Biochemist: The target is a UBA domain-containing protein: MKALILSYLVACDHLCQLGYVMAEVEEALEMFQNCETKAEEFLHLLSQFNEMGFQQNTIKEVLLVHENHRERALEELMMRVA

The starting binder is a nanobody, numbered sequentially: EVQLVESGGGVVQPGGSLRLSCAASGFGFRDLMNYWYRQAAGIERELIARINRYGEIYYVDSVKGRFTISRDNSENTMYLQMNSLRAEDTGLYYCAKVLLDDRTGEFIAIWGQGTLVTVSS

Co-folded model of the target and the binder:
């Protein structure tokens, strides 16, 4: 229990030091059961797809459905362009 | 810099055919995903066809059996063969591609400017 709280706080601190906003870091860690590696991958892809012009909430949904698979997520994002 | 060059649009009579093409200029990338969208006046743009690098194809129901998407990876070119054209097919047709940059491993999404297809007597 204390080890889980400490690993969460360390992960939050580490991801914020990489430049991600705390609210997004907390959401990503919650989405991936405190797995820092998956949360960081998600935040990185979210940033990249946002810069391509896709809507942030759509990106989050698609990344979760495709489990951070970059190519499949981008393929679906392109299919959702209206 | 990569650009898309669309061609093949024009004016055609009902029942006629057109073949659209969409080529990516440049080199140092691989052509992964290819999309055609169309937009008629007063209507939202719609995805009408897609082919990915695995050959998986999608068509919207209104064009199934009349349109055929294909690609030529040696020239980074995608085609849309449009047969049995009808007035409701009139609109601006956009291609889009996702490319993989060989140097960086990053994906590049790009859109064409659109080519006009007019089906009228």
């Amino acid at each position: 229990m204390k080890a889980l709280i400490l690993s969460y706080l360390v992960a939050c601190d580490h991801l914020c030091q990489l430049g991600y906003v705390m609210a997004e870091v907390e959401e990503a860690l919650e989405m991936f059961q405190n797995c820092e590696t998956k949360a960081e991958e998600f935040l990185h892809l979210l940033s990249q797809f946002n810069e391509m012009g896709f809507q942030q909430n759509t990106i989050k949904e698609v990344l979760l459905v495709h489990e951070n698979h970059r190519e499949r997520a981008l393929e679906e994002l392109m299919m959702r362009v209206a | 810099e990569v650009q898309l060059v669309e061609s093949g649009g024009g004016v055609v009579q009902p029942g006629g055919s057109l073949r659209l093409s969409c080529a990516a200029s440049g080199f140092g990338f691989r052509d992964l995903m290819n999309y055609w969208y169309r937009q008629a006046a007063g209507i939202e743009r719609e995805l009408i066809a897609r082919i990915n690098r695995y050959g998986e194809i999608y068509y919207v129901d209104s064009v199934k059996g009349r349109f055929t998407i294909s690609r030529d990876n040696s020239e980074n070119t995608m085609y849309l063969q449009m047969n049995s054209l009808r007035a409701e097919d009139t609109g601006l047709y956009y291609c889009a591609k996702v490319l993989l940059d060989d140097r960086t491993g990053e994906f590049i999404a790009i859109w064409g400017q659109g080519t006009l297809v007019t089906v009228s007597s």

Where do they meet?

Structural biologist: Mainly along a target helix bearing charged R70, E71, R72 and E75 and hydrophobic L74, M78 and M79. Every structure and binding outcome here is a prediction, with no measurement behind it. Each trial mutates the incumbent, the best design so far, and is compared with it.

Biochemist: Up, down or flat: binding after A96Q/V98A?

Structural biologist: Predicted far down. In CDR3, V98 rests against target L74 and M78, while A96 grazes M78. The variant has no reliable pose. Alanine may leave a cavity, or glutamine may crowd the interface.

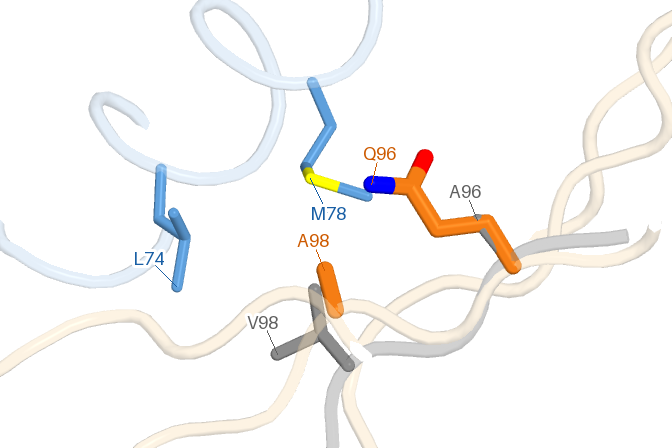
V98A/A96Q overlaid on the earlier pose, with old side chains gray, new ones orange, and target L74 and M78 blue. These views use one predicted model apiece and draw its polar contacts as dashes; the text counts only contacts that most of the models share.

Biochemist: Is Y35L/E56S a gain, a loss or neutral?

Structural biologist: A large predicted loss, with no convincing placement. CDR1's Y35 covers target M78 and hydrogen-bonds to the E75 backbone; CDR2's E56 pairs with target R72. Leucine lacks the ring and hydroxyl, and serine the charge.

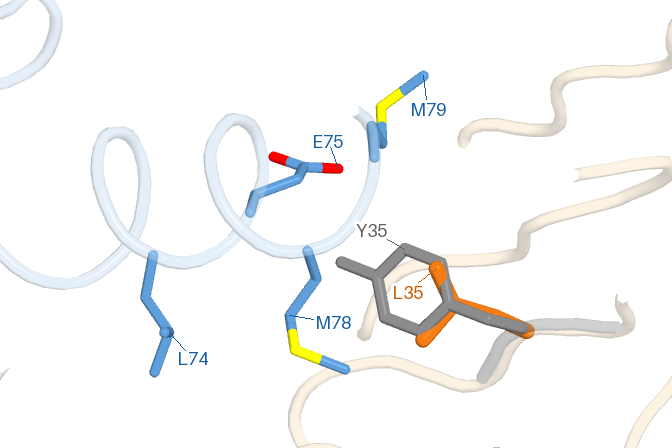
Y35L beside target L74, E75, M78 and M79.

Biochemist: Does Y35V/F107A reduce affinity?

Structural biologist: Yes, sharply, in the prediction. CDR3's F107 lies against target R70, E71 and L74. No clear pose emerges, but removing its ring along with Y35's probably sacrifices much buried surface.

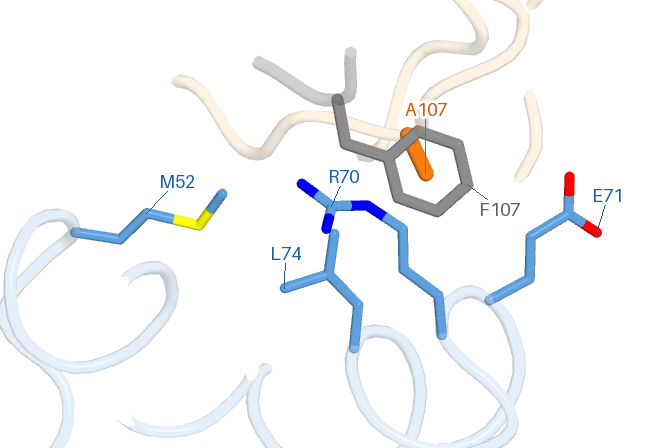
F107A beside target M52, R70, E71 and L74.

Biochemist: Is Y54M/V98E neutral?

Structural biologist: No, it is predicted to be very detrimental, leaving the pose uncertain. CDR2's Y54 only brushes target E71 and R72. The likelier culprit is V98E, which would bury a charge against target L74 and M78.

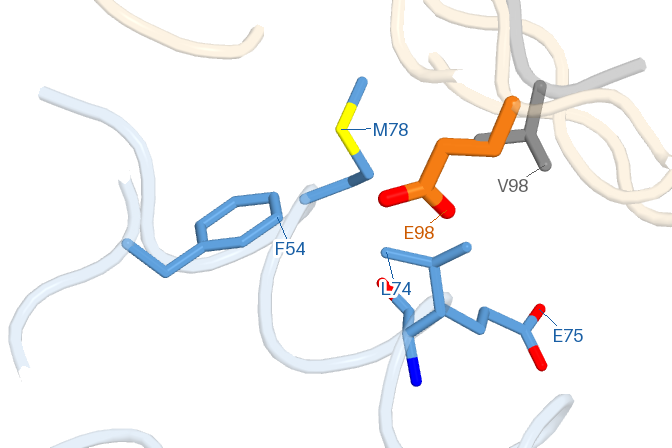
V98E overlaid on the earlier pose, near target F54, L74, E75 and M78.

Biochemist: What happens with N52L/A96Y?

Structural biologist: Predicted binding deteriorates badly, without a trustworthy pose. Leucine cannot reproduce the hydrogen bond from CDR2's N52 to target E75, and tyrosine may be too bulky beside target M78.

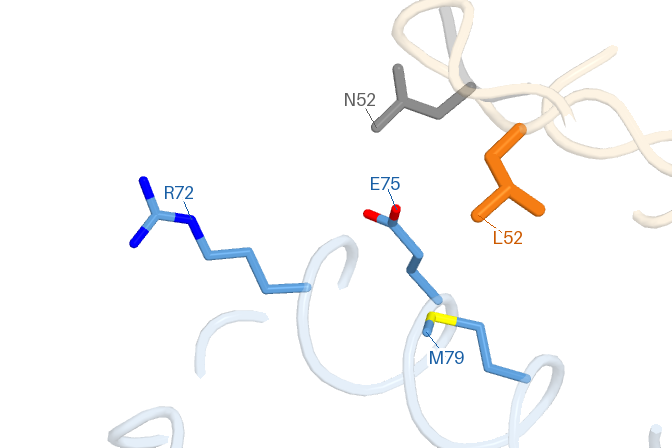
N52L near target R72, E75 and M79.

Biochemist: Up, down or flat after Y35H/F107I?

Structural biologist: Down, as modelled. H35 still touches target M78 but loses the backbone hydrogen bond. I107 reaches target M52 and keeps R70, giving up E71 and L74. The binder's E56 salt bridge also goes. These smaller side chains seem to cover the helix less well.

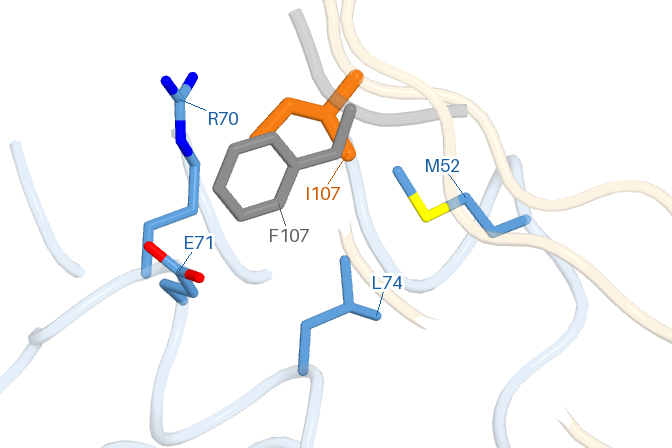
F107I among target M52, R70, E71 and L74.

Biochemist: How would you label R50K/F107E?

Structural biologist: A heavy predicted loss, with no dependable pose. CDR2's R50 forms a salt bridge with target E75 and leans on M79. Lysine keeps the charge but alters its geometry, while E107 would put an acid near target E71 and L74.

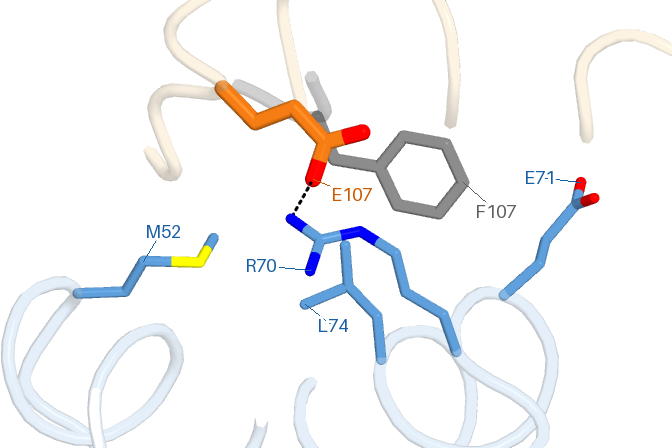
F107E near target M52, R70, E71 and L74.

Biochemist: Does Y35M/E56Q weaken binding?

Structural biologist: Yes, predicted binding falls steeply and the pose is unresolved. Flexible methionine may substitute poorly for a ring against target M78, and neutral glutamine cannot keep the salt bridge to target R72.

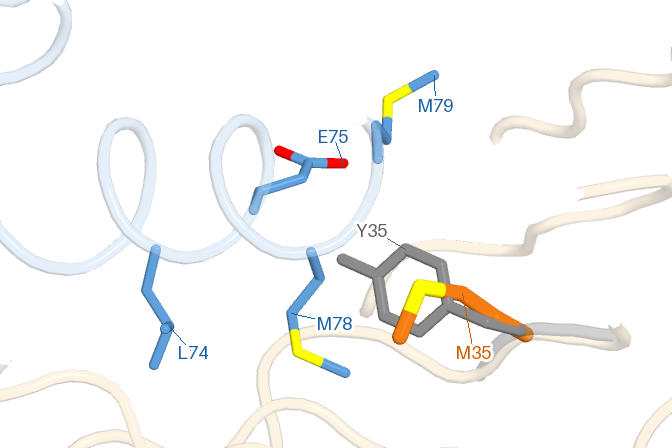
Y35M overlaid on the earlier pose, near target L74, E75, M78 and M79.

Biochemist: Is M33R/V98M a neutral change?

Structural biologist: No, it is computed to be severely detrimental. CDR1's M33 lies against target E71 and E75, so arginine looks complementary, yet no reliable pose results. Methionine may overfill V98's space, but the contacts don't settle it.

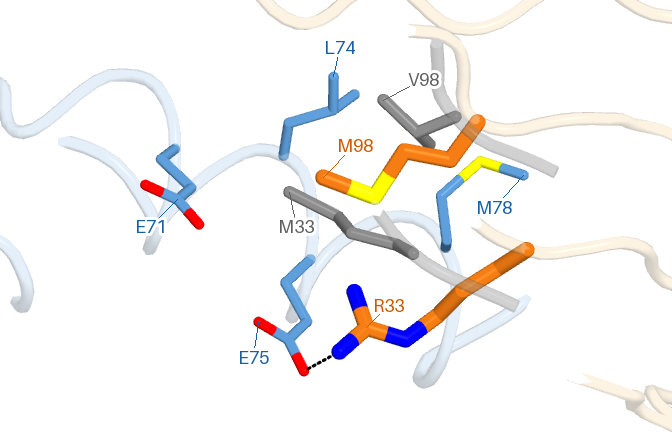
V98M/M33R beside target E71, L74, E75 and M78.

Biochemist: What happens when the binder carries L32Y/A109L?

Structural biologist: Predicted binding improves, making this the incumbent. CDR1's L32 has no stable partner, whereas Y32 hydrogen-bonds to target E71. CDR3's A109 merely grazes target M78, whereas L109 nestles against M52, F54 and M78, plausibly filling a hydrophobic patch. The gain comes despite losing the binder's Y35 hydrogen bond and E56 salt bridge, so neither appears essential.

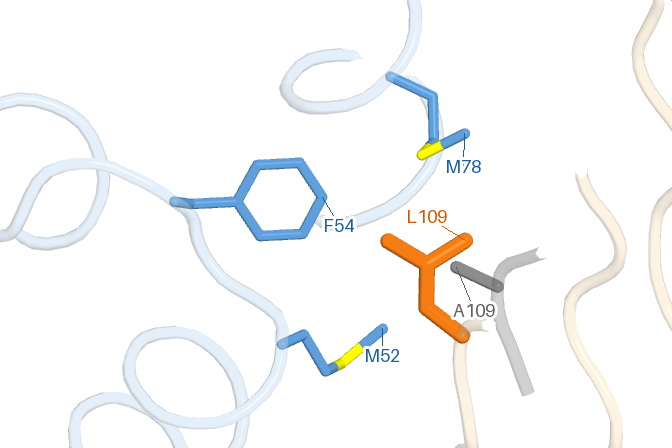
A109L with target M52, F54 and M78.

Biochemist: Which way does binding go after M33H/Y35D?

Structural biologist: Far down, by prediction, with no credible pose. Histidine replaces a flexible chain beside target E71 and E75. Aspartate puts a charge where Y35 covers target M78, probably a poor match.

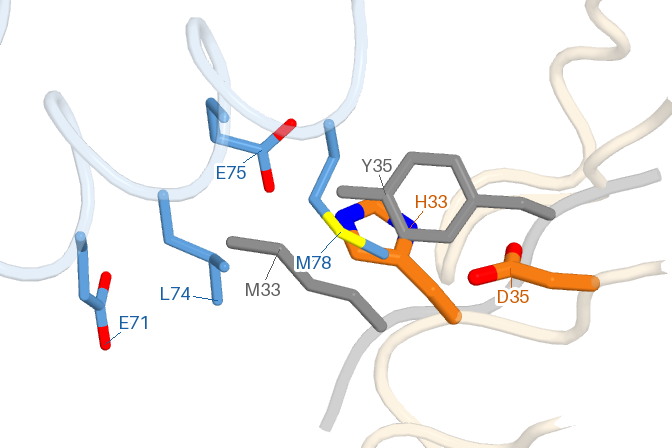
M33H/Y35D near target E71, L74, E75 and M78.

Biochemist: Gain, loss or neutral for R53S/Y58K?

Structural biologist: A predicted gain, and both CDR2 mutations carry forward. R53, originally paired with target E71, hardly reaches it in the incumbent; little S53 hydrogen-bonds to it. K58 gives up Y58's contact with target M79 and finds no steady partner, while binder F107 picks up target E71. The contacts only partly explain the gain.

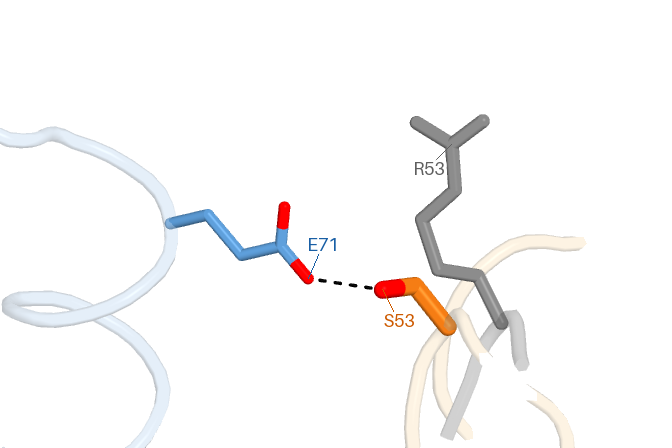
R53S beside target E71.

Biochemist: Does Y54N/F107N reduce affinity?

Structural biologist: Yes, predicted affinity drops. N54 loses a marginal touch on target E71. N107 keeps target M52 and hydrogen-bonds to R70, but leaves E71 and L74, and binder G105 loses its backbone bond to R70. A small amide apparently cannot replace the ring.

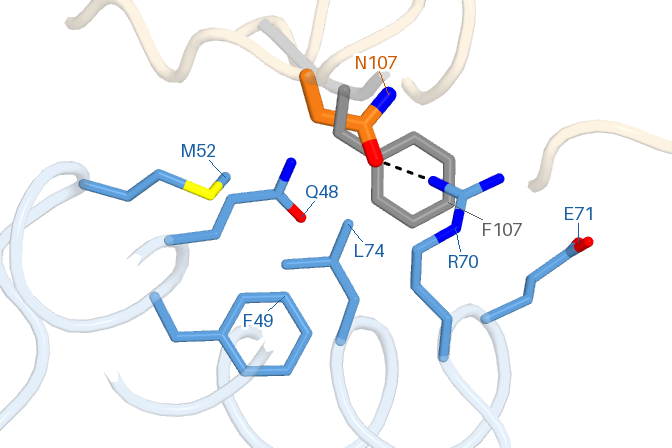
F107N among target Q48, F49, M52, R70, E71 and L74.

Biochemist: Is Y32N/L109E neutral for binding?

Structural biologist: No, it is expected to be highly detrimental, and the pose is uncertain. Asparagine may fall short of target E71, while glutamate would bring charge into the target's M52, F54 and M78 patch.

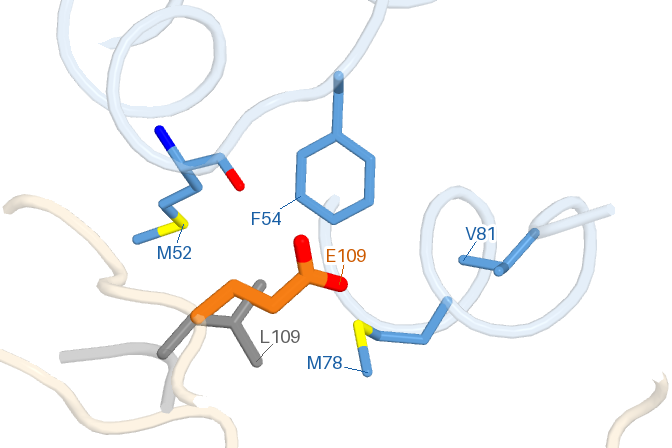
L109E overlaid on the earlier pose, near target M52, F54, M78 and V81.

Biochemist: What does Y32H/M33V do?

Structural biologist: Modelled binding improves, and this becomes the incumbent. H32 keeps the hydrogen bond to target E71; V33 withdraws from E71 and just brushes L74. Binder K58 now pairs with target E75, and F107's backbone bonds to target Q48, although S53 and E106 lose their bonds to target E71 and Q48. Smaller CDR1 residues may let the binder settle differently, but neither mutation can be credited alone.

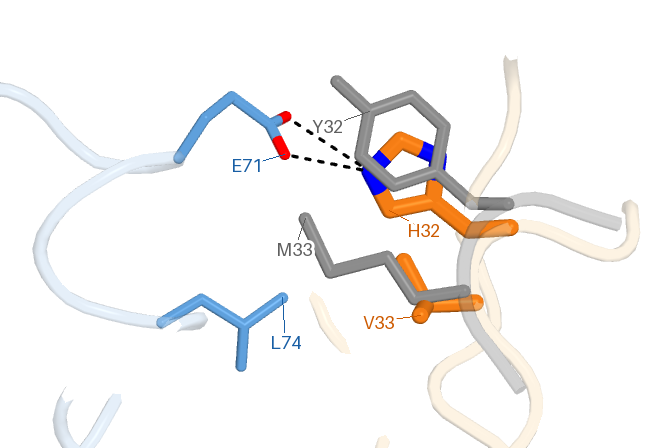
Y32H/M33V beside target E71 and L74.

Biochemist: Up, down or flat after H32N/F107K?

Structural biologist: Predicted far down, in a different pose, so the incumbent stays. N32 loses target E71. F107 sits among target F49, M52, R70 and L74, whereas K107 bonds to the target's M79 backbone. Lysine's charge probably doesn't suit the ring's niche.

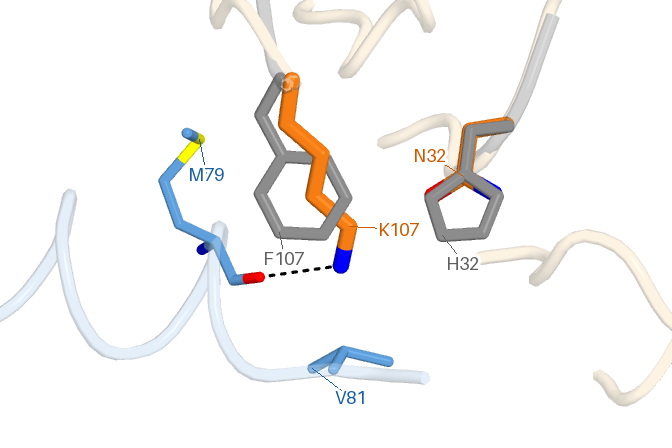
F107K/H32N near target M79 and V81, with the old binder overlaid on the new pose.

Biochemist: Which design is best overall?

Structural biologist: The one carrying L32H/M33V/R53S/Y58K/A109L, with a confidently modelled interface and far better predicted binding than the start: EVQLVESGGGVVQPGGSLRLSCAASGFGFRDHVNYWYRQAAGIERELIARINSYGEIKYVDSVKGRFTISRDNSENTMYLQMNSLRAEDTGLYYCAKVLLDDRTGEFILIWGQGTLVTVSS

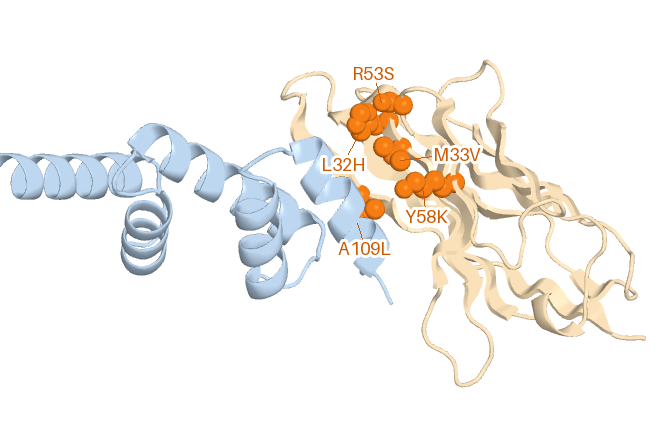
The final complex, with the target pale blue, the binder pale orange and mutated side chains as orange spheres.

Biochemist: What does this target want from a binder?

Structural biologist: The predictions favor a hydrophobic core with polar partners around it, though paired mutations make each position's role an inference. The core has binder F107 against target F49, M52, R70 and L74; L109 against target M52, F54 and M78; compact V98 on target L74; and Y35 and framework Y37 on target M78.

Around it, they favor a hydrogen-bonding ring at binder position 32 for target E71, positive R50 and K58 for target E75, and a CDR3 backbone that can bond to target Q48 and R70. They disfavor designs that put charge at binder positions 35, 98, 107 or 109, replace Y35 or F107 with smaller residues, resize V98 or enlarge A96.